Biochemist: A lone arginine stands at one edge of this site on the RNA-binding protein KhpA, beside a stretch of hydrophobic helical surface. We start from a 78-residue minibinder.

The target is: MGELVEIIAKALVDNPDEVEVNEIEGTQSVIIELKVAEEDMGKIIGKQGRIAKAIRTVVKAAAIKENKRVVVEIIQ

The starting binder is: SSDKELAKALLEVVKDAEKDGDEGDRKQFLKLLKALAKFLAKNHPKLKEHVSKALEKYDEGDDEEVFKEFKKIAKDLL

The predicted pose of the binder on its target:
Amino acid sequence: MGELVEIIAKALVDNPDEVEVNEIEGTQSVIIELKVAEEDMGKIIGKQGRIAKAIRTVVKAAAIKENKRVVVEIIQ
Amino acid sequence: SSDKELAKALLEVVKDAEKDGDEGDRKQFLKLLKALAKFLAKNHPKLKEHVSKALEKYDEGDDEEVFKEFKKIAKDLL
Repeated sequence: MGELVEIIAKALVDNPDEVEVNEIEGTQSVIIELKVAEEDMGKIIGKQGRIAKAIRTVVKAAAIKENKRVVVEIIQ
Repeated sequence: SSDKELAKALLEVVKDAEKDGDEGDRKQFLKLLKALAKFLAKNHPKLKEHVSKALEKYDEGDDEEVFKEFKKIAKDLL
């Protein structure tokens, strides 16, 4: 899960070296914390959150393959 | 199956991208789709030819053909 989030985030931002992904795994769920450079937040979120929605849609679908619920949190 | 869920997600993202007439978000959608295509080819070798075509259209800058190719990839997974 974290690998997919990292690949996508690095493709979207101007500062890929500042992309950090932290995977917090529980028994039935995974929280993926995505940190990007301040100036790249808009590139990850998009207008009206449309890019962030797309990221979550793809990750949620991929998580079914791993039989876990996934939550993506975009943080500074 | 997980392939069907990925196909549904791919179609949803492509349709959202097509609705967005804003050049800024369209560029970001295309970057996301390109990254996803490379990921899918790595994990679904049967998709390599379809993904290669999508990446070719991406490199040519033909946004509408990129969307068409991703729809084809989704239909193949369904």

Structural biologist: That arginine is the target's Arg50. Every structure here is predicted, and every outcome is computed from those structures rather than measured. Replacements are always in the binder, and each variant is built on the running best and compared with it.

Biochemist: Binder Leu6 rests on target Ala61 and Ala62, while Asp25 lies against target Lys47 and hydrogen-bonds to its backbone. Do you estimate that Leu6Val + Asp25Glu strengthens, weakens or preserves binding?

Structural biologist: Preserves it, by this estimate. Val6 reaches only Ala61, while Glu25 keeps the backbone bond and adds a salt bridge to Arg50. Gain and loss may cancel, and the starting design stays.

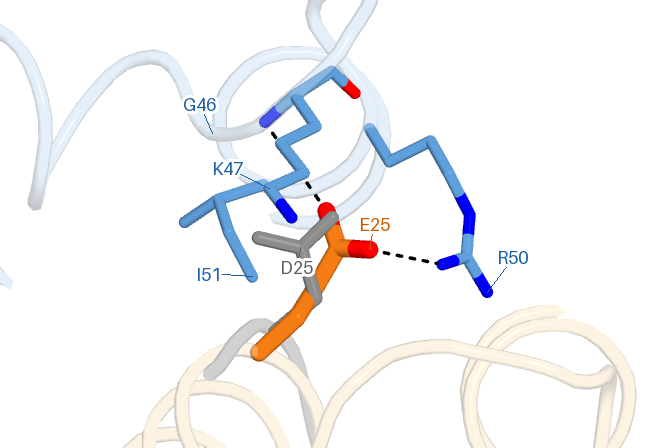
Asp25Glu near target Lys47 and Arg50, with the old side chain gray, the new one orange and target residues blue. Each close-up shows one of several predicted models, with close polar atoms joined by dashes; the description keeps to bonds found in a majority of the models.

Biochemist: Ala9 sits against target Thr57, and Asn43 has no lasting partner. Would Ala9Phe + Asn43Asp make the binder better?

Structural biologist: Probably not; it looks worse. Phe9 spreads over target Ala54, Thr57 and Val58, but binder Leu6, Val13 and Asp16 each lose a contact, and Asp43 finds none. The ring may wedge the first helix away from the target.

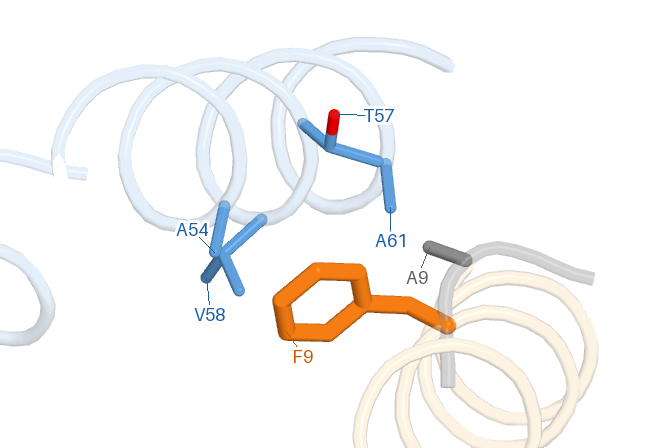
Ala9Phe with target Ala54, Thr57, Val58 and Ala61.

Biochemist: Asp16 and Asp22 form salt bridges with target Lys53 and Lys47, Leu32 meets Ile8 and Ala54, and Phe39 meets Leu4. How does Asp16Gln + Asp22Ser + Leu32Trp + Phe39Tyr affect the bound state?

Structural biologist: It is predicted to be destabilised. Both bridges go: Gln16 only grazes Arg50, and Ser22 hydrogen-bonds to Lys47 instead. Tyr39 stays on Leu4, and Trp32 adds target Leu12 and Val58. Lost charge pairs or a crowding tryptophan could be responsible.

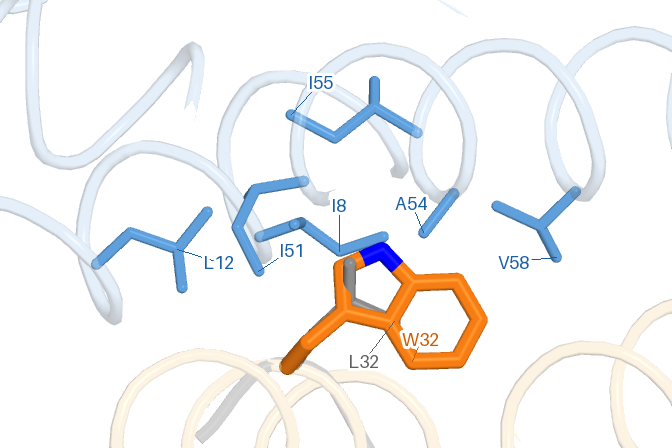
Leu32Trp with target Ile8, Leu12, Ala54 and Val58.

Biochemist: Val13 touches target Ala54, Asp20 pairs with Arg50, Lys31 brushes Ala11 and Leu12, and Phe39 covers Leu4. What is your estimate for Val13Leu + Asp20Gly + Lys31Pro + Phe39Asp?

Structural biologist: Weaker binding, by this estimate. Leu13 adds target Thr57 and Pro31 sits closer to its neighbours, but Gly20 gives up the salt bridge. Proline within a helix and a carboxylate against Leu4 are also plausible costs.

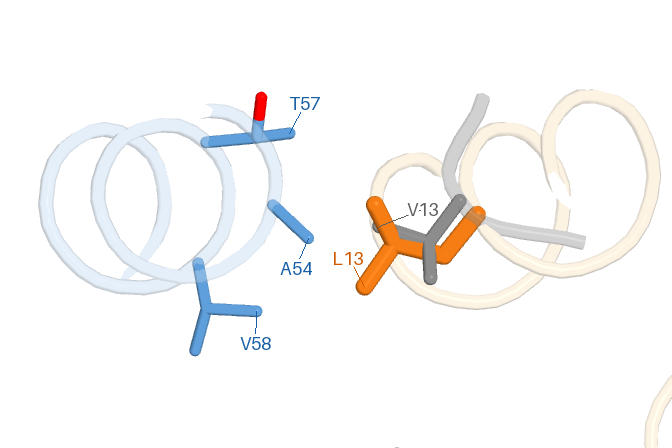
Val13Leu with target Ala54, Thr57 and Val58.

Biochemist: Ala9 faces target Thr57, Asp25 holds Lys47, Lys31 skims Ala11 and Leu12, and Ala35 meets Ile8. Would Ala9Val + Asp25Glu + Lys31Glu + Ala35Thr be an improvement?

Structural biologist: Probably not; it looks far worse. Glu25 again bridges to Arg50, and Glu31 stays peripheral. Val9 and Thr35 touch more of the target, yet binder Glu5, Leu6 and Val13 lose contacts. Beta-branched side chains suit helices poorly and may prop these surfaces apart.

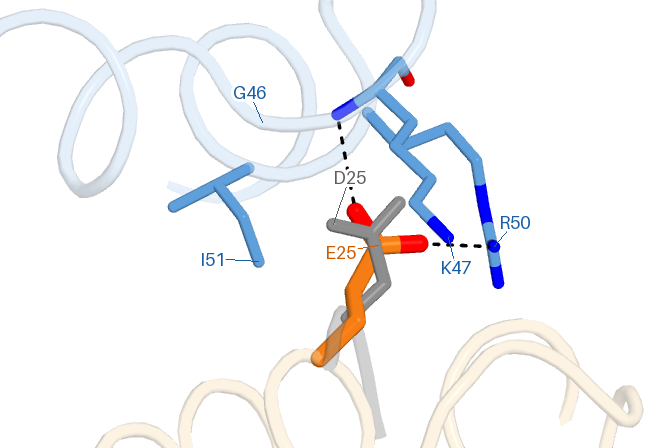
Asp25Glu with target Gly46, Lys47, Arg50 and Ile51.

Biochemist: Asp16 pairs with target Lys53, and Ala35 lies on Ile8. How would you characterise the bound state after Asp16Glu + Ala35Arg?

Structural biologist: Essentially unaltered in the prediction. Glu16 switches to Arg50, and Arg35 lies along target Ile7 and Ala11, perhaps fitting because it can bend aside. Binder Lys42 loses its bridge to target Glu3, and the starting design remains the running best.

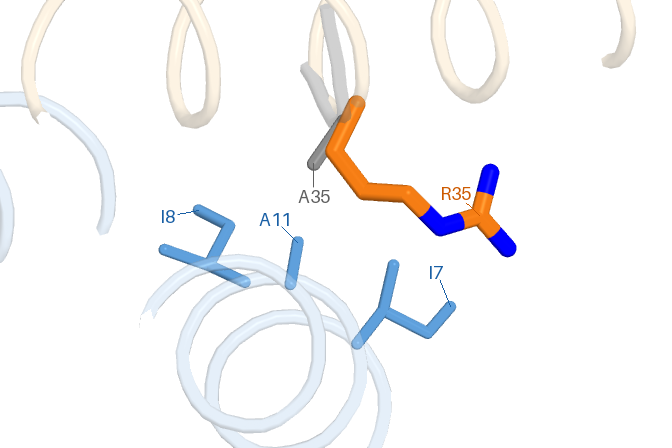
Ala35Arg with target Ile7, Ile8 and Ala11.

Biochemist: Glu5 leans on target Ala61 and Ile64, and Asp25 bonds to the Lys47 backbone. Does Glu5Pro + Asp25Gln strengthen, weaken or preserve binding?

Structural biologist: Strengthens it, by this estimate, so both go into the running best. Pro5 keeps the same partners, and proline is easily accommodated near a helix's start. Gln25 retains the backbone bond and adds target Gly46 and Ile51, where a neutral amide may be easier to bury. Neither replacement can take sole credit.

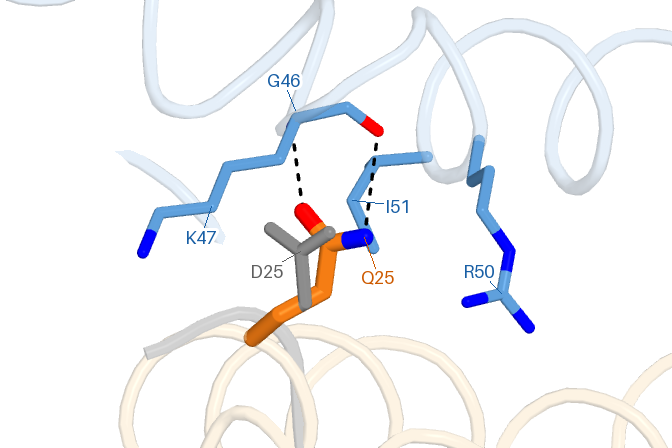
Asp25Gln with target Gly46, Lys47, Arg50 and Ile51.

Biochemist: Phe39 rests on target Leu4, and Lys71 is outside the interface. Would Phe39Tyr + Lys71Arg make the binder better?

Structural biologist: Probably not; it looks unchanged. Tyr39 meets the same leucine and Arg71 gains no partner, as might be expected of such conservative replacements.

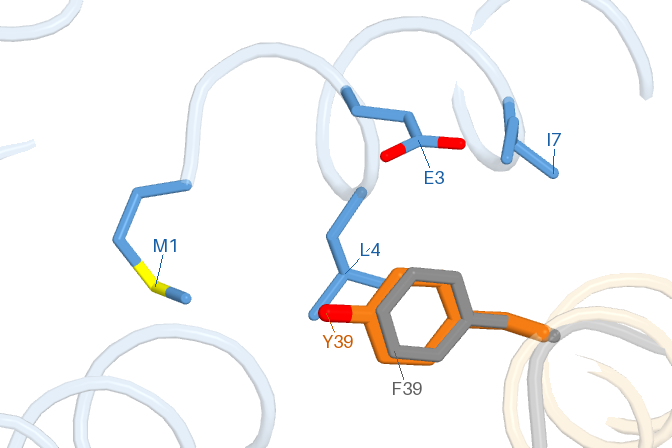
Phe39Tyr with target Met1, Glu3, Leu4 and Ile7.

Biochemist: Ser2 now just brushes target Lys65, Leu6 brushes Val58 and Ala61, and Asp16 brushes Lys53, while Ala35 sits on Ile7 and Ile8. What does Ser2Val + Leu6Glu + Asp16Asn + Ala35Phe do to the bound state?

Structural biologist: It is greatly destabilised in the model. Val2 and Asn16 lose touch, and Glu6 puts a charge near hydrophobic surface. Phe35 adds target Leu4, but binder Leu32 comes off Ile8, suggesting that the rigid ring displaces its neighbour.

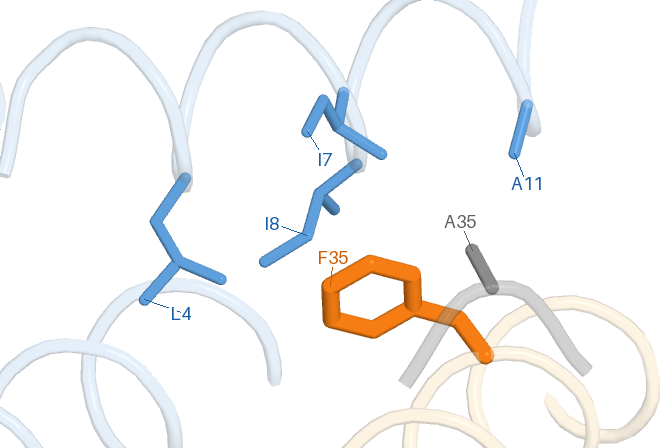
Ala35Phe with target Leu4, Ile7, Ile8 and Ala11.

Biochemist: Glu12 forms a salt bridge with target Lys53, and Phe39 contacts Leu4. What is your estimate for Glu12Ala + Phe39Val?

Structural biologist: Binding is preserved, by this estimate. Ala12 makes no contact and binder Lys42 loses target Glu3, while Val39 touches Leu4 and Ile7. Those bridges may be worth little, and a smaller hydrophobic residue seems adequate at 39. The running best stands.

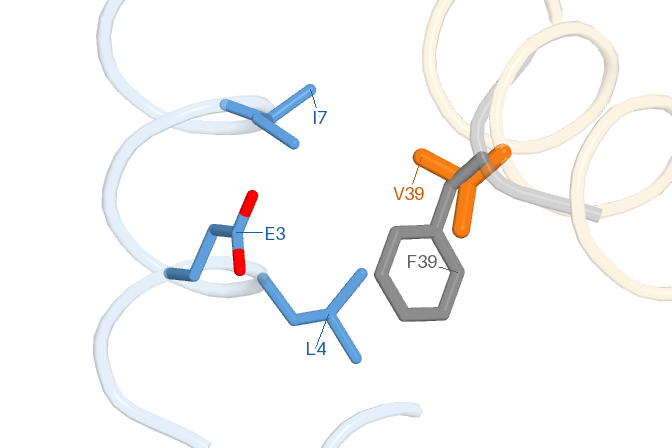
Phe39Val with target Glu3, Leu4 and Ile7.

Biochemist: Gln28 hydrogen-bonds to the backbones of target Leu12 and Lys43 and touches Ile51. Pro5 meets Ala61 and Ile64, Ala35 meets Ile7 and Ile8, and Phe39 meets Leu4. Would Pro5Leu + Gln28Glu + Ala35Leu + Phe39Trp help?

Structural biologist: Probably not; it looks much worse. Glu28 loses both backbone bonds, plausibly because a carboxylate cannot donate hydrogen bonds as an amide does. Leu35 adds target Ala11, but Leu5 lets go of Ala61 and Trp39 makes only glancing contact, so the blame may be shared.

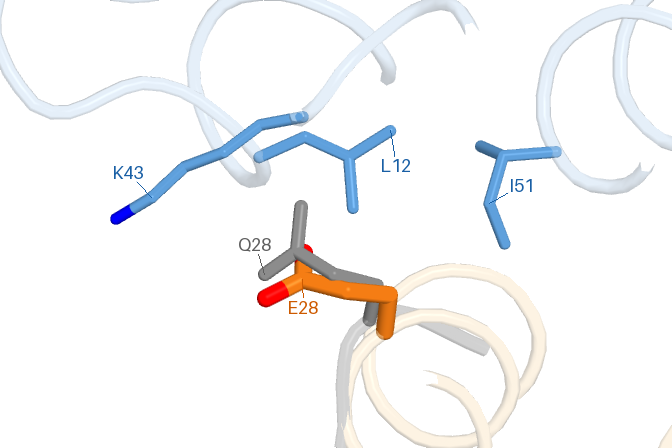
Gln28Glu with target Leu12, Lys43 and Ile51.

Biochemist: In the binder's loop, Asp20 pairs with target Arg50 and Asp22 with Lys47. How does Asp20Glu + Asp22Leu affect the bound state?

Structural biologist: It is predicted to be about as stable. Glu20 keeps the Arg50 bridge, while Leu22 leaves the interface. The Lys47 bridge seems dispensable, perhaps because water competes for it. Neither replacement is kept.

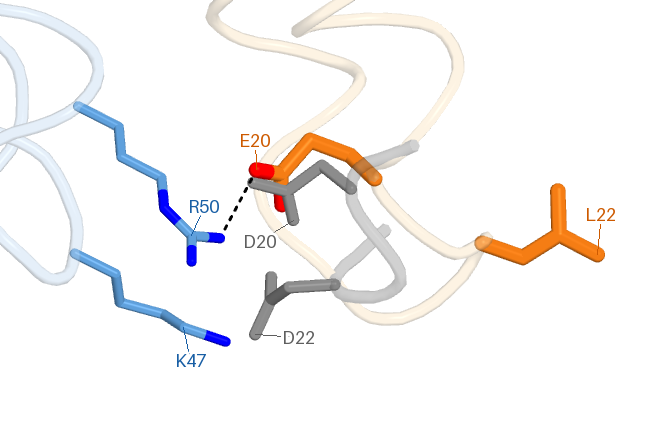
Asp20Glu + Asp22Leu with target Lys47 and Arg50.

Biochemist: Leu6 skims target Val58 and Ala61, Gln25 and Gln28 hold the target's backbone, and Leu32 lies on Ile8 and Ala54. Does Leu6Ala + Gln25Leu + Gln28Met + Leu32Glu strengthen, weaken or preserve binding?

Structural biologist: Weakens it severely, by this estimate. The prediction settles on no reliable bound arrangement, so new contacts cannot be described. Removing both amides while placing a charge against hydrophobic surface is a likely cause.

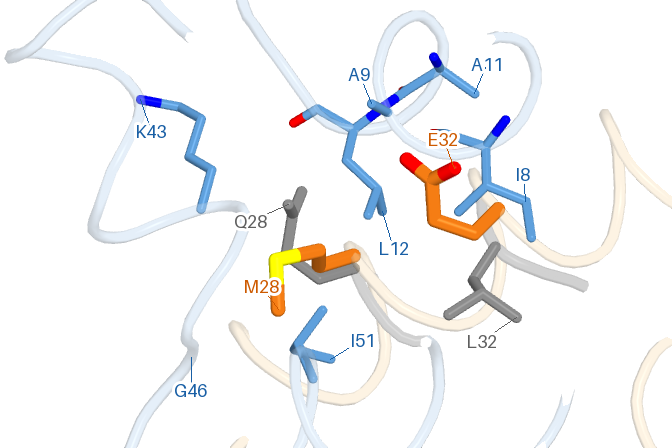
Leu32Glu + Gln28Met laid onto the earlier design's pose, with target Ile8, Leu12, Lys43 and Ile51.

Biochemist: Take those same backbone-bonding glutamines, with Leu32 on target Ile8 and Ala54, and Leu36 on Val58. Would Gln25Ser + Gln28Met + Leu32Tyr + Leu36Ile make the binder better?

Structural biologist: Probably not; it looks worse. Ser25 falls out of contact, and Met28 fills the space without hydrogen bonds. Tyr32 bonds to the target's Ala54 backbone and reaches Ile55 and Val58, while Ile36 adds Ile8. Broader packing apparently cannot make up for the glutamines.

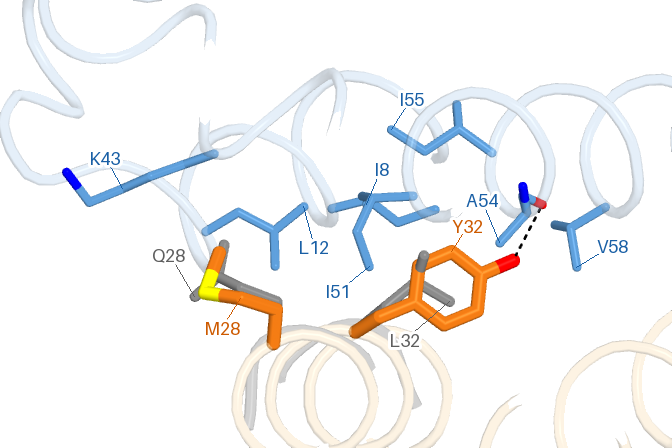
Leu32Tyr + Gln28Met with target Ile8, Leu12, Lys43, Ala54 and Val58.

Biochemist: Asp3 pairs with target Lys65, Leu36 touches Val58, Phe39 touches Leu4, and Asn43 is unpartnered. How would you characterise the bound state with Asp3Asn + Leu36Ile + Phe39Tyr + Asn43His?

Structural biologist: Stabilised, in the prediction, and all four join the running best. His43 hydrogen-bonds to target Glu3, Tyr39 covers Leu4 and Ile7, and Ile36 stays on Val58, though Asn3 gives up the salt bridge. Tyrosine made no evident difference earlier, so the gain may come from histidine or from the combination.

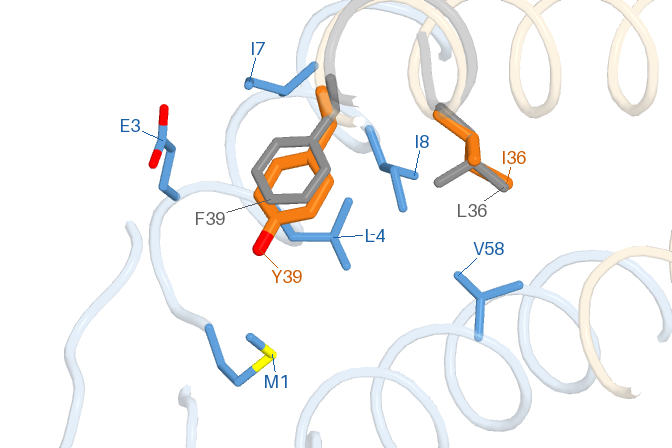
Phe39Tyr + Leu36Ile with target Glu3, Leu4, Ile7, Ile8 and Val58.

Biochemist: Gln28 still bonds to the target's Leu12 and Lys43 backbones, and Phe29 lies against Arg50 and Ile51. What is your estimate for Gln28Arg + Phe29His?

Structural biologist: Weaker binding, by this estimate. Arg28 touches Lys43 and Ile51 but makes neither bond, His29 keeps only Ile51, and binder Gln25 slips off that residue. Arginine can donate hydrogen bonds, so glutamine's length and shape probably matter too.

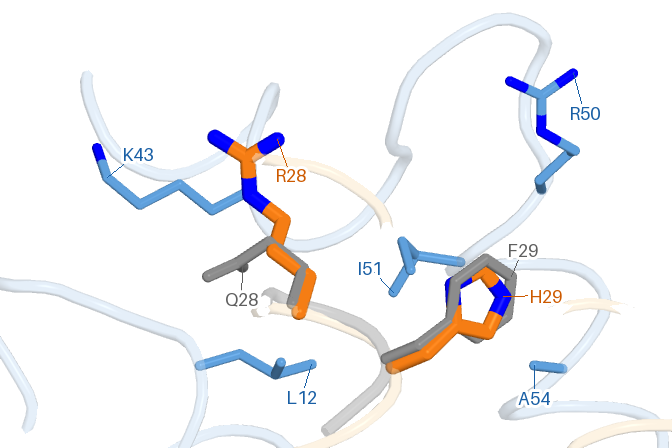
Gln28Arg + Phe29His with target Leu12, Lys43, Arg50 and Ile51.

Biochemist: Lys31 lightly touches target Ala11 and Leu12, and Tyr39 covers Leu4 and Ile7. Would Lys31Glu + Tyr39Ala improve things?

Structural biologist: Probably not; it looks worse. Glu31 remains marginal and Ala39 hardly reaches Leu4. Binder Ala35 loses target Ile7, and His43 loses Glu3. Removing the ring probably loosens this end, although the charge reversal may contribute.

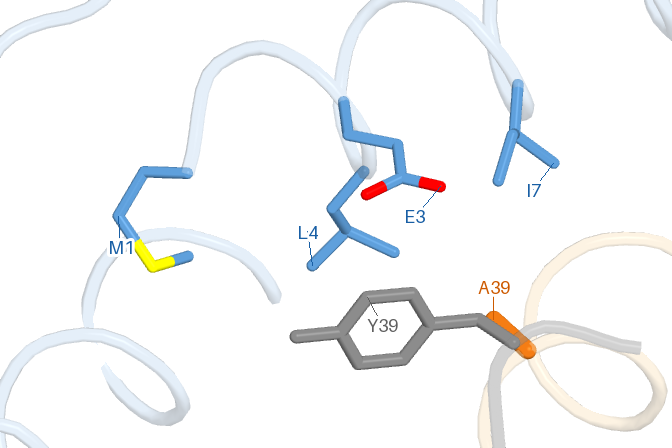
Tyr39Ala with target Met1, Glu3, Leu4 and Ile7.

Biochemist: Leu6 now touches target Ala62, and Asp16 makes a backbone hydrogen bond with Arg50. What does Leu6Met + Asp16Gly do to the bound state?

Structural biologist: It leaves it much the same in the model. Met6 spreads across target Val58, Ala61 and Ala62, while Gly16 loses contact. The two effects may offset each other, and the running best stays.

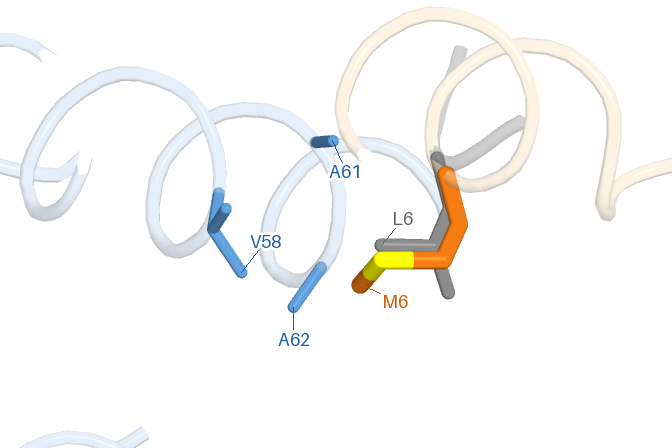
Leu6Met with target Val58, Ala61 and Ala62.

Biochemist: The binder's own Ala54 and Asp76, in its third and fourth helices, make no lasting contact with the target. Does Ala54Leu + Asp76Thr strengthen, weaken or preserve binding?

Structural biologist: Strengthens it, by this estimate, and both are kept. Neither new residue reaches the target. Elsewhere, binder Leu10 gains target Val58, Ile36 gains Ile8 and Tyr39 gains Glu3, while Pro5 and Leu32 each lose a contact. The helices may settle differently, but the contacts do not clearly explain the gain.

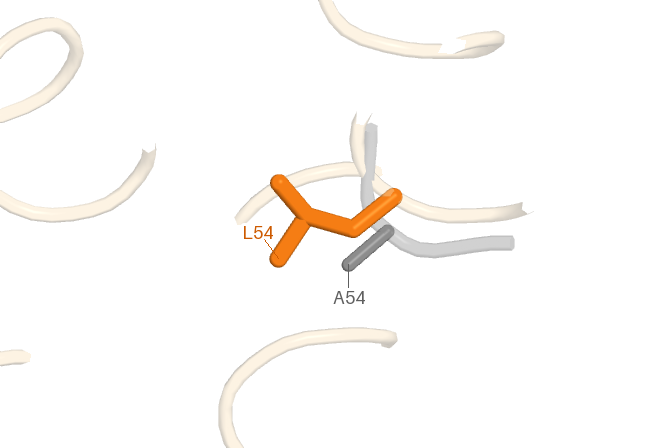
Ala54Leu in the binder, with no target residue close enough to be drawn.

Biochemist: Which design comes out best overall?

Structural biologist: That one, carrying Asp3Asn + Glu5Pro + Asp25Gln + Leu36Ile + Phe39Tyr + Asn43His + Ala54Leu + Asp76Thr. It is predicted to bind far better than the start, with a confidently modelled interface.

Its sequence is: SSNKPLAKALLEVVKDAEKDGDEGQRKQFLKLLKAIAKYLAKHHPKLKEHVSKLLEKYDEGDDEEVFKEFKKIAKTLL

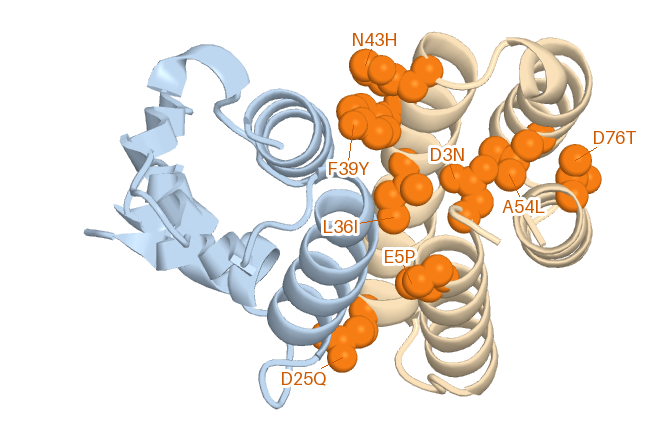
The whole final complex, with the target pale blue, the binder pale orange and side chains that differ from the start as orange spheres.

Biochemist: So what does this target want from a binder?

Structural biologist: The predictions favor glutamines at binder positions 25 and 28, bonding to the target's backbone at Lys47, Leu12 and Lys43. Every variant replacing Gln28 fares worse, though always with other replacements present. They favor Phe29 against target Arg50 and Ile51, medium aliphatic side chains at 32 and 36 over Ile8 and Val58, and a hydrophobic side chain such as tyrosine at 39 over Leu4 and Ile7. At the edges, the best design has Pro5 on target Ile64, His43 bonded to Glu3 and an acid at 20 for Arg50, while the salt bridges from 12 and 22 look expendable.

They also favor alanine at 9 and 35, although flexible arginine is tolerated at 35. They disfavor variants with rings at 9, 32 or 35, acids facing the hydrophobic patch, proline within the second helix, or extra packing bought at the cost of the glutamines' backbone bonds.